A tryptophan on a strand of the target, a bacterial (S)-ureidoglycine aminohydrolase cupin domain-containing protein, lay where the heavy chain (HC) and light chain (LC) of an antibody Fv converged. Every structure here, and every gain, loss or tie, was computed rather than measured.

Target: MATLVLLPGEKYREFNQGGLALTLSAIEAVSLDHVLLDDDPINRDWIIFGTPVARSAQWSASKDGTTTTHVWDCTKGRFRWYFHADEIVHIIEGSVTVQGDGIAKRTLGVGDAALFRAGSWSEWEVEEYVRKHAILSSPLHPTVSFGVRAARRIARVFRPKAK

Starting Fv: VH: QVQLVQSGAEVKKPGASVKVSCKASGYTFTDHLIHWVRQAPGQGLEWMGWIDPDKGDTNYAQKVQGRVTMTADTSTSTAYMDLRSLRSDDTAVYYCARYWVTGQLDVWGQGTTVTVSS VL: DIVMTQTPLSLSVTPGQPASISCKSSQSLPDEYGITYLYWYLQKPGQPPQLLIYEVSNRASGVPDRFSGSGSGTDFTLKISRVEAEDVGIYYCMQSRGGIYTFGQGTKVEIK

Predicted structure:
């Protein structure tokens, strides 16, 4: 598995190279089970019940930055989630029960997938644990090239979340 | 058709308890929180709390914490709000309302008048 | 708790004329993700409340487009472009930030 590492103390200059180097390889591959996750607290205004602990990491991005890929996990709790971008979810461990506009309450387990359209709310309930692969896609008007970078950064760092 | 139907009016003395029922129909009862909101005569709306009918979890407004118990019976699709140690300022119309994921209360019961007088 | 303050508390309107209701919150309602937890309800005489507007400006299903909501931060407004007889009742703003729900005092709208 090829990864690009920025050493401690190294300035970001050479890379100066354009962009953070993780996106320079023609092919990036990972084992989703092995992607290391950082704390990513859920927006407190979205938590309905419990103390769900969520973590995430972005592991790739498309060349133009309009699509990013993530691993996310979460412990027991019930919360709602607002989607700023289209999000395609694949469950890779555990399960989660979802509901919202256009779908009756449904449990998604390993091998299940769902698309959550931008501008929608869904309610999520985790009985024990869930780990998912997520693909976030922001359709962009050609005149908003600058917004591509901002939208990708917002989706990665501040995907609608609570603490 | 989604509907919440509440129990009838109650007259109580200070210090007593009241239990208001809210029977749901037309949807899967366990899929939605039920909120309780009251309205004193000539006054505005005051949120009291909610119950998750599936798990029995509750969240109560600070003003009624310690005096209220909210429960649900999934076999009858009925939510209950039990208010104890009644005071005259608990005189109000009590509403149940269904929660929707956008944070709104989209379906309301018809209201139950509770009068507390000596 | 977040206090919601409405003005005016009562409003008499000639049919066909506009009406405007202000709602102020004691704390900022937008979260760091740009979501604002502000709702408007109408309670017609003898009826339970019904939803008009969610998330500041979105009309609930079936609500006429003469109703519009706006605002940001702590200041919010409901406007009725042309008041009709069926619009009589008490209007409430509500916030749900942090899972705690609070209502404004209500604004009674009457026809002159």
């Amino acid at each position: 598995m090829a990864t690009l590492v920025l050493l401690p103390g190294e300035k970001y200059r050479e890379f100066n190279q354009g962009g953070l180097a993780l996106t320079l390889s023609a092919i990036e591959a990972v084992s989703l089970d092995h992607v290391l996750l950082d704390d990513d607290p859920i927006n407190r205004d979205w938590i309905i019940f419990g103390t769900p602990v969520a973590r995430s990491a972005q592991w790739s991005a498309s060349k133009d930055g309009t699509t990013t890929t993530h691993v996310w996990d979460c412990t027991k709790g019930r919360f709602r989630w607002y989607f700023h971008a289209d999000e395609i979810v694949h469950i890779i461990e555990g399960s989660v029960t979802v509901q919202g506009d256009g779908i009756a309450k449904r449990t998604l387990g390993v091998g299940d997938a769902a698309l959550f359209r931008a501008g929608s709310w869904s309610e999520w309930e985790v009985e024990e644990y869930v780990r998912k692969h997520a693909i976030l896609s922001s359709p962009l008007h050609p005149t908003v090239s600058f917004g591509v970078r901002a939208a990708r950064r917002i989706a990665r760092v501040f995907r609608p979340k609570a603490k | 058709q989604v509907q919440l139907v509440q129990s009838g009016a109650e007259v109580k003395k200070p210090g007593a308890s009241v239990k208001v029922s809210c029977k749901a129909s037309g949807y899967t009862f366990t899929d939605h929180l039920i909120h309780w909101v009251r309205q004193a005569p000539g006054q505005g709306l005051e949120w009291m709390g909610w119950i998750d009918p599936d798990k029995g979890d509750t969240n109560y407004a600070q003003k009624v914490q310690g005096r209220v118990t909210m429960t649900a019976d999934t076999s009858t699709s009925t939510a209950y709000m039990d208010l104890r140690s009644l005071r005259s300022d608990d005189t109000a119309v009590y509403y149940c309302a269904r929660y929707w994921v956008t944070g709104q209360l989209d379906v309301w019961g018809q209201g139950t008048t509770v009068t507390v007088s000596s | 708790d977040i206090v919601m303050t409405q003005t005016p508390l009562s409003l008499s309107v000639t049919p066909g004329q506009p009406a405007s209701i202000s709602c102020k919150s004691s704390q900022s309602l937008p979260d760091e993700y740009g979501i604002t937890y502000l709702y408007w309800y109408l309670q017609k005489p003898g009826q339970p409340p019904q939803l008009l507007i969610y998330e500041v400006s979105n009309r609930a299903s079936g609500v006429p487009d003469r109703f519009s909501g706006s605002g940001s931060g702590t200041d919010f407004t409901l406007k009725i472009s042309r008041v009709e007889a069926e619009d009589v009742g008490i209007y409430y703003c509500m916030q749900s930030r942090g899972g705690i729900y609070t209502f404004g005092q209500g604004t009674k709208v009457e026809i002159k």

Numbering is sequential along each chain, and residues without an HC or LC label are the target's. That tryptophan, W121, touched HC V101 and HC T102 as well as LC I35, LC Y37 and LC E55. The light chain also engaged N43, D45, W46 and H84, while CDR-H2 covered I48 and F49 and formed salt bridges with R78, K105 and E127. Each mutant was built on and compared with the incumbent, the best design so far.

## Mutant 1

HC G103D + LC Y33N was predicted to be very harmful. HC G103 had grazed R80, and LC Y33 had rested against N43 with a backbone hydrogen bond to H84. The mutant could not be placed reliably, so its contacts offered no explanation.

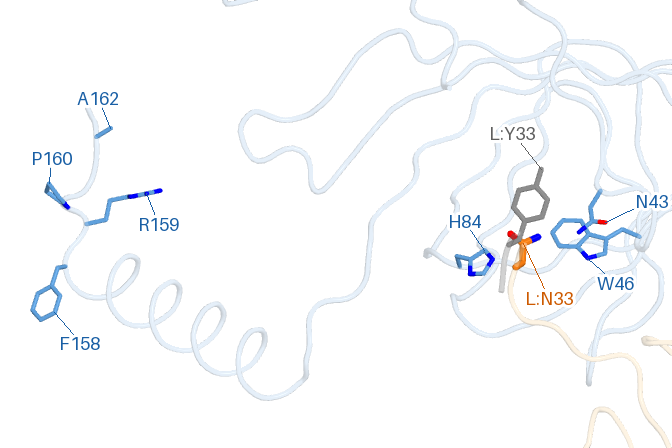
LC Y33N, with the old side chain gray, the new one orange and target residues including N43, W46 and H84 blue. These views use one predicted model apiece and draw its polar contacts as dashes; a bond that most other predictions lack is treated as absent in the text.

## Mutant 2

HC T102N + LC Y33W badly underperformed the starting design in silico. In CDR-H3, HC T102 had touched W121 and made a backbone hydrogen bond to R80. Asparagine lacks threonine's methyl group and may suit an indole neighbour less well, but no dependable model emerged, and the bulkier LC W33 could equally have been responsible.

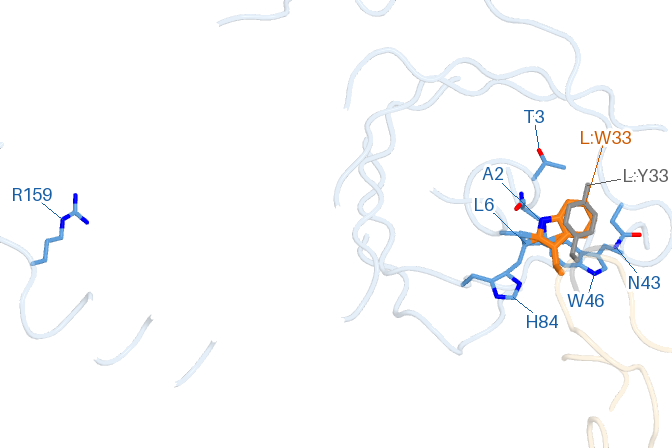
LC Y33W beside target residues N43, W46 and H84.

## Mutant 3

HC K55L + LC Y33F was predicted to weaken binding sharply. Leucine cannot keep the salt bridge from HC K55 to E127, whereas phenylalanine removes only a hydroxyl. That makes the lost charge a tempting explanation, though the mutations were not separated and the new geometry was uncertain.

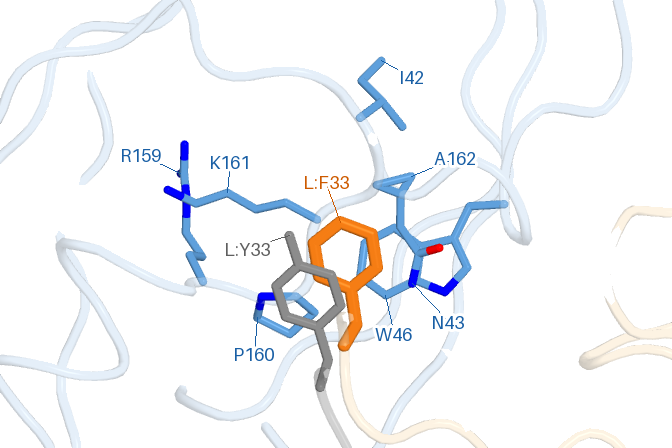
LC Y33F laid onto the earlier pose, near target residues I42, N43 and W46.

## Mutant 4

LC D31L + LC E55M was far inferior by the score. These carboxylates, in CDR-L1 and CDR-L2, had hydrogen-bonded to N43 and W121 respectively. Hydrophobic replacements would be expected to give up those bonds, although there was no trustworthy structure to confirm it.

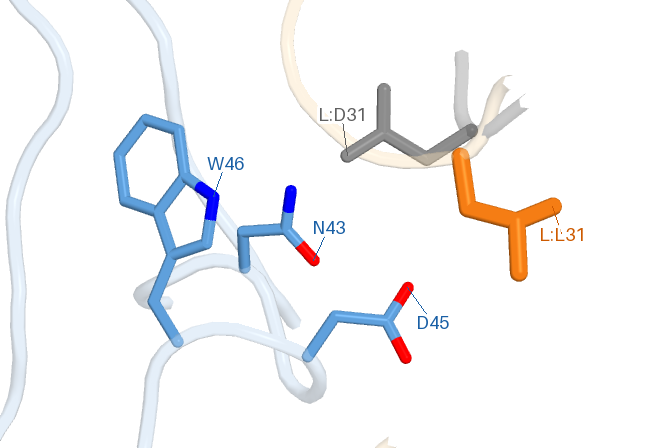
LC D31L laid onto the earlier pose, with target residues N43, D45 and W46.

## Mutant 5

HC D57Y + LC Y33E was predicted to stabilize the complex, and it became the incumbent. HC Y57 lay against F49 as the aspartate had, and an aromatic ring is plausibly better company for phenylalanine than a charge. LC E33 exchanged the contact with N43 for one with W46 and still hydrogen-bonded to H84. Either mutation could have supplied the gain.

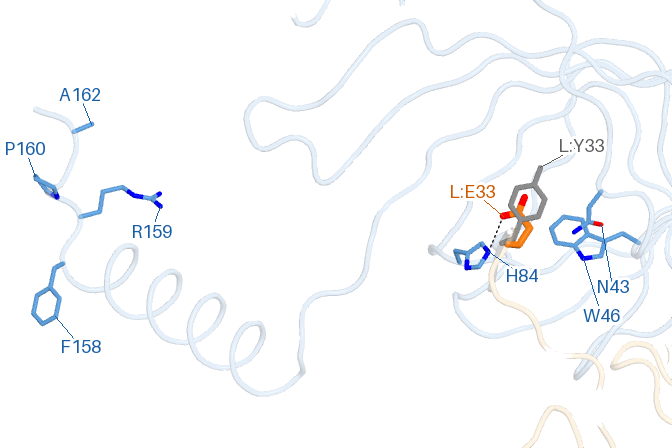
LC Y33E among target residues including N43, W46 and H84.

## Mutant 6

HC K55R + LC E33L was predicted to destabilize the complex severely. In the incumbent, HC K55 bridged to both E125 and E127, and LC E33 bonded to H84. Arginine preserves the charge with a different shape, while a leucine side chain cannot hydrogen-bond. With the mutant's placement unresolved, neither could be singled out.

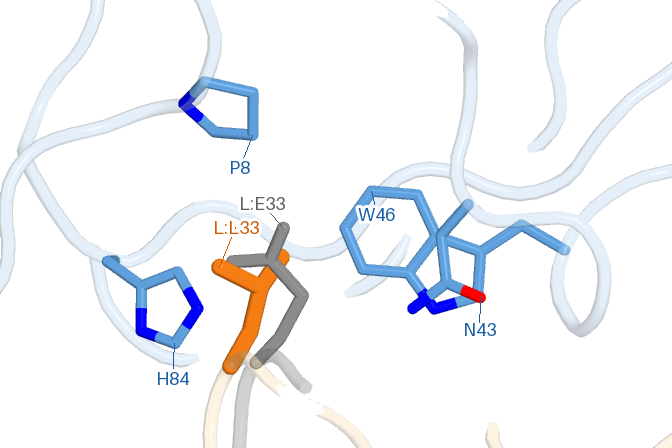
LC E33L with target residues P8, N43, W46 and H84.

## Mutant 7

HC G103R + LC G98Y outperformed the incumbent in silico, and both mutations were carried forward. Where glycine had only brushed R80, HC R103 formed a salt bridge with D101. In CDR-L3, LC Y98 kept the backbone hydrogen bond to D45 and added packing against R44 and D45. Both side chains appeared to reach surface that glycine had left unused.

Elsewhere, HC L33 gained contact with R78 and HC W50 with F49, and HC Y99 acquired a hydrogen bond to E123. LC R97 lost its packing against D45 but kept the salt bridge.

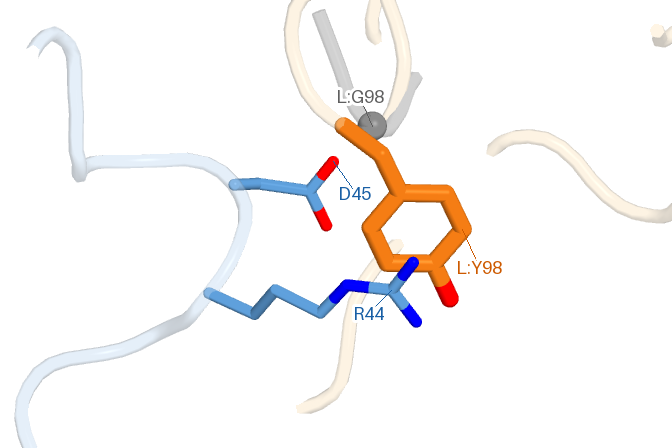
LC G98Y next to target residues R44 and D45.

## Mutant 8

LC P30E + LC E33Y was predicted to be harmless but no improvement, so the incumbent stayed. Neither residue at LC 30 touched the target consistently. The restored tyrosine leaned on N43 and W46, with a backbone hydrogen bond to H84. Tyrosine and glutamate thus seemed comparable here, unless LC P30E masked a difference.

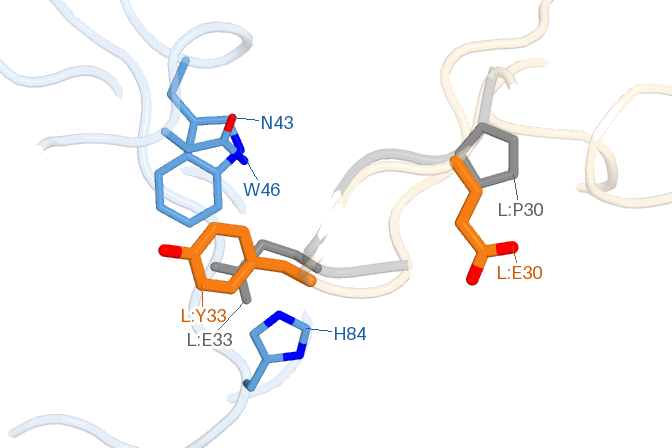
LC E33Y and LC P30E with target residues N43, W46 and H84.

## Mutant 9

LC I35L + LC Y37R was predicted to weaken binding greatly. LC I35 had nestled against Y82 and W121, while LC Y37 touched D45 and W121 and hydrogen-bonded to W46. Altered branching and a new charge may have fitted this largely aromatic patch poorly, but the model was too uncertain to tell.

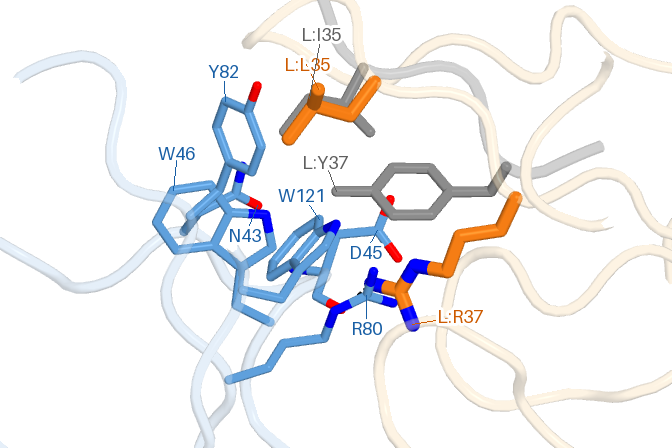
LC Y37R and LC I35L facing target residues D45, W46, R80, Y82 and W121.

## Mutant 10

By the score, HC D31R + HC Y99L was markedly inferior. HC D31 had sat against K105 with a backbone hydrogen bond to Q99, and HC Y99 had contacted I48 and bonded to E123. No reliable arrangement was found. Repulsion between the new arginine and K105 is one possible cause, and loss of the tyrosine's packing another.

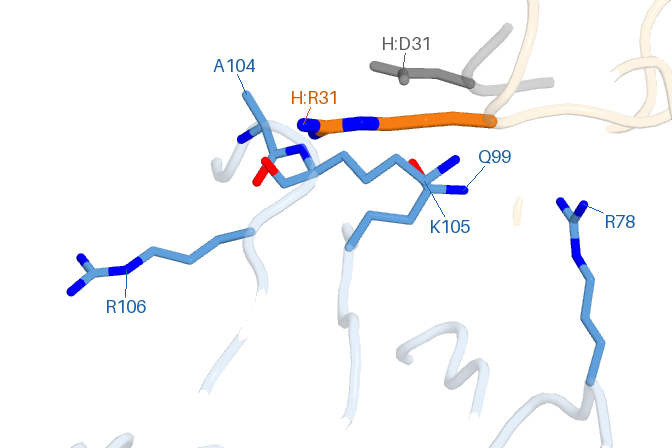
HC D31R laid onto the earlier pose, near target residues R78, Q99 and K105.

## Mutant 11

HC D52Y + LC D31T was predicted to be highly harmful. Each aspartate had a like charge nearby, E125 for HC D52 and D45 for LC D31. However, the former also bridged to R78 and the latter hydrogen-bonded to N43. Those interactions may have outweighed any repulsion, though the mutant gave no credible structure to inspect.

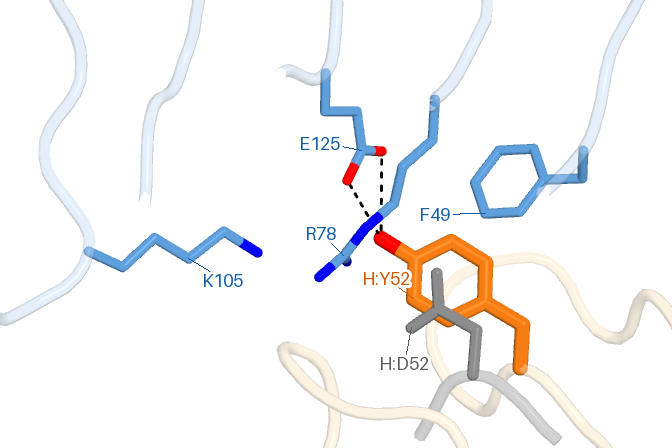
HC D52Y amid target residues F49, R78, K105 and E125.

## Mutant 12

In silico, HC L33W + LC Y37H underperformed by a wide margin. HC W33 kept the contact with R78 and reached I48, but HC W50 lost I48 and HC Y99 lost E123, suggesting that the large ring displaced its neighbours. LC H37 only skimmed D45, R80 and W121 and lacked the tyrosine's hydrogen bond to W46. LC D31 picked up a bond to W46 and contact with D45, evidently without making up the difference.

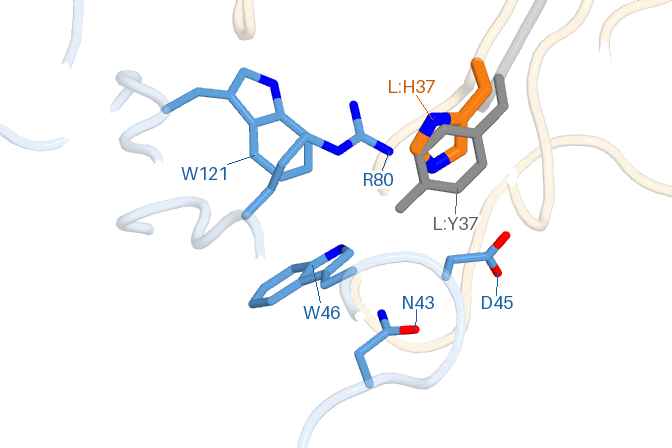
LC Y37H with target residues D45, W46, R80 and W121.

## Mutant 13

HC Y57H + LC E33L was predicted to destabilize the complex substantially. HC H57 still met F49 and LC L33 still met W46, but the hydrogen bond to H84 was gone. That loss may have mattered, as may the smaller, more polar ring beside F49.

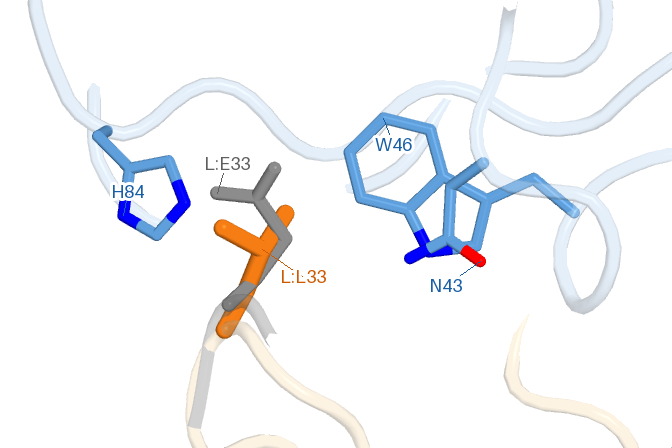
LC E33L alongside target residues N43, W46 and H84.

## Mutant 14

HC T102Y + LC R97K came out far inferior by the score. HC T102 had been touching W121 and hydrogen-bonding to D101, and LC R97 had formed a salt bridge with D45. Tyrosine may be too large for that spot, or lysine too short for the bridge. The binding geometry was too doubtful to decide.

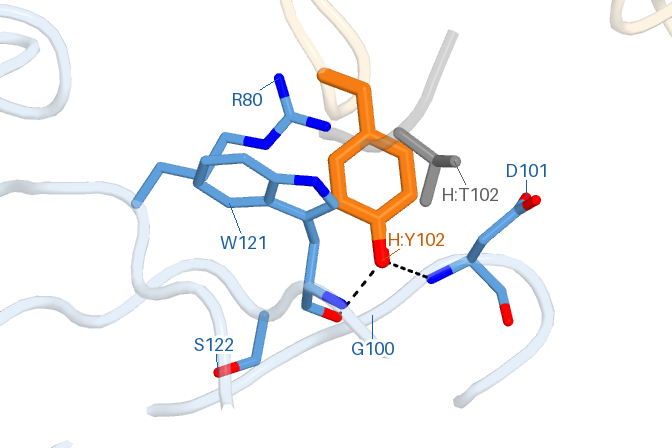
HC T102Y near target residues R80, D101 and W121.

## Mutant 15

HC W100N + LC P30E was predicted to strengthen binding and replaced the incumbent. HC N100 gave up the tryptophan's packing along Q99, G100 and D101 but retained a hydrogen bond to D101. HC V101 gained contact with D101, HC Y99 lost its bond to E123, and LC E30, like the proline, made no lasting contact. A small polar residue may let CDR-H3 settle more easily against this loop, but the contacts alone did not explain the gain.

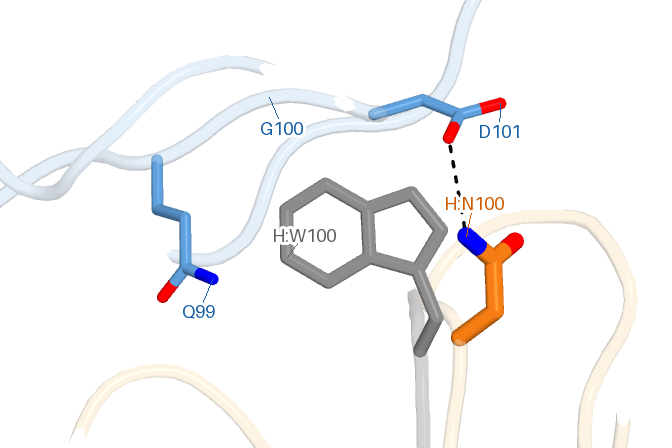
HC W100N beside target residues Q99, G100 and D101.

## Mutant 16

LC E33V + LC Y37M was predicted to be harmful. Valine stayed against W46 but dropped the hydrogen bond to H84. Methionine remained on D45 while losing W121 and the bond to W46. HC T102 gained packing with D101 and LC D31 bonded to W46, but these apparently did not compensate.

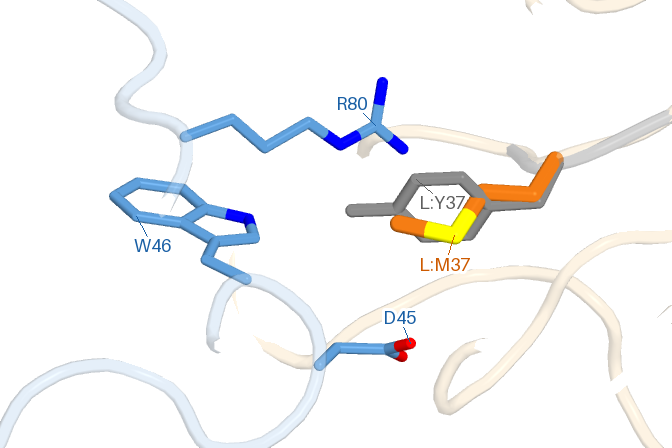
LC Y37M with target residues D45, W46 and R80, the old binder laid onto the new pose.

## Mutant 17

HC Y57S + HC Q104Y underperformed the incumbent in silico. HC Y104 lay against R80 and hydrogen-bonded to it, where glutamine had scarcely reached. HC S57 still touched F49, but serine offers much less surface than tyrosine, which may have cost more than the new contacts returned.

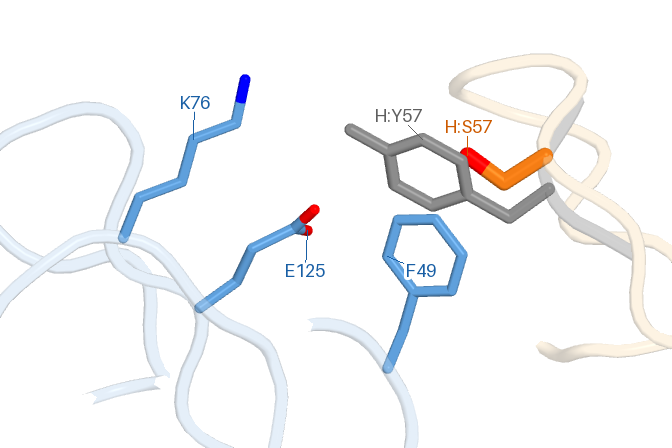
HC Y57S with target residues F49, K76 and E125.

## The resulting design

Mutant 15 was the best overall and far superior to the start by the score. It carried HC D57Y + HC W100N + HC G103R + LC P30E + LC Y33E + LC G98Y.

Final Fv: VH: QVQLVQSGAEVKKPGASVKVSCKASGYTFTDHLIHWVRQAPGQGLEWMGWIDPDKGYTNYAQKVQGRVTMTADTSTSTAYMDLRSLRSDDTAVYYCARYNVTRQLDVWGQGTTVTVSS VL: DIVMTQTPLSLSVTPGQPASISCKSSQSLEDEEGITYLYWYLQKPGQPPQLLIYEVSNRASGVPDRFSGSGSGTDFTLKISRVEAEDVGIYYCMQSRYGIYTFGQGTKVEIK

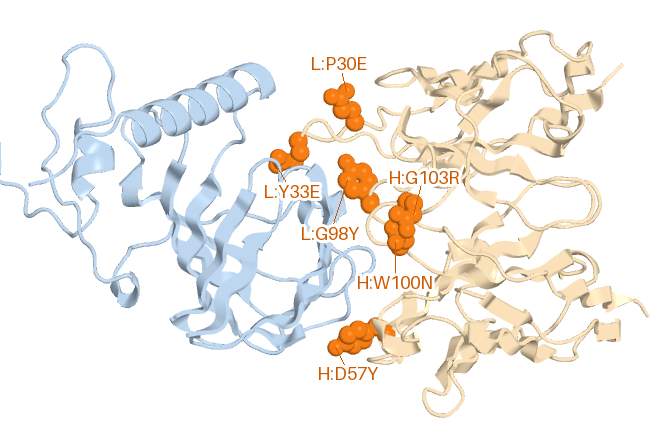
The whole final complex, with the target pale blue, the binder pale orange and side chains that differ from the start as orange spheres.

## What the target wanted

Because mutations came in pairs, preferences at single positions remain inferences. Around W121 and W46, the predictions favored compact HC V101 and HC T102, hydrophobic LC I35, and hydrogen-bonding LC Y37 and LC E55. They favored aromatic rings at HC 50 and HC 57 over the I48 and F49 patch, and at LC 98 against R44 and D45. LC 33 did best as glutamate or tyrosine, both of which bonded to H84, while asparagine sufficed at HC 100.

The preferred designs also matched charges: HC D52 with R78, HC D54 with K105, HC K55 with E127, HC R103 with D101, and LC R97 with D45. The predictions argued against disturbing such pairs, even conservatively, and against a positive charge at HC 31, extra bulk at HC 33 or HC 102, aliphatic residues at LC 33, and replacing LC D31 or LC Y37.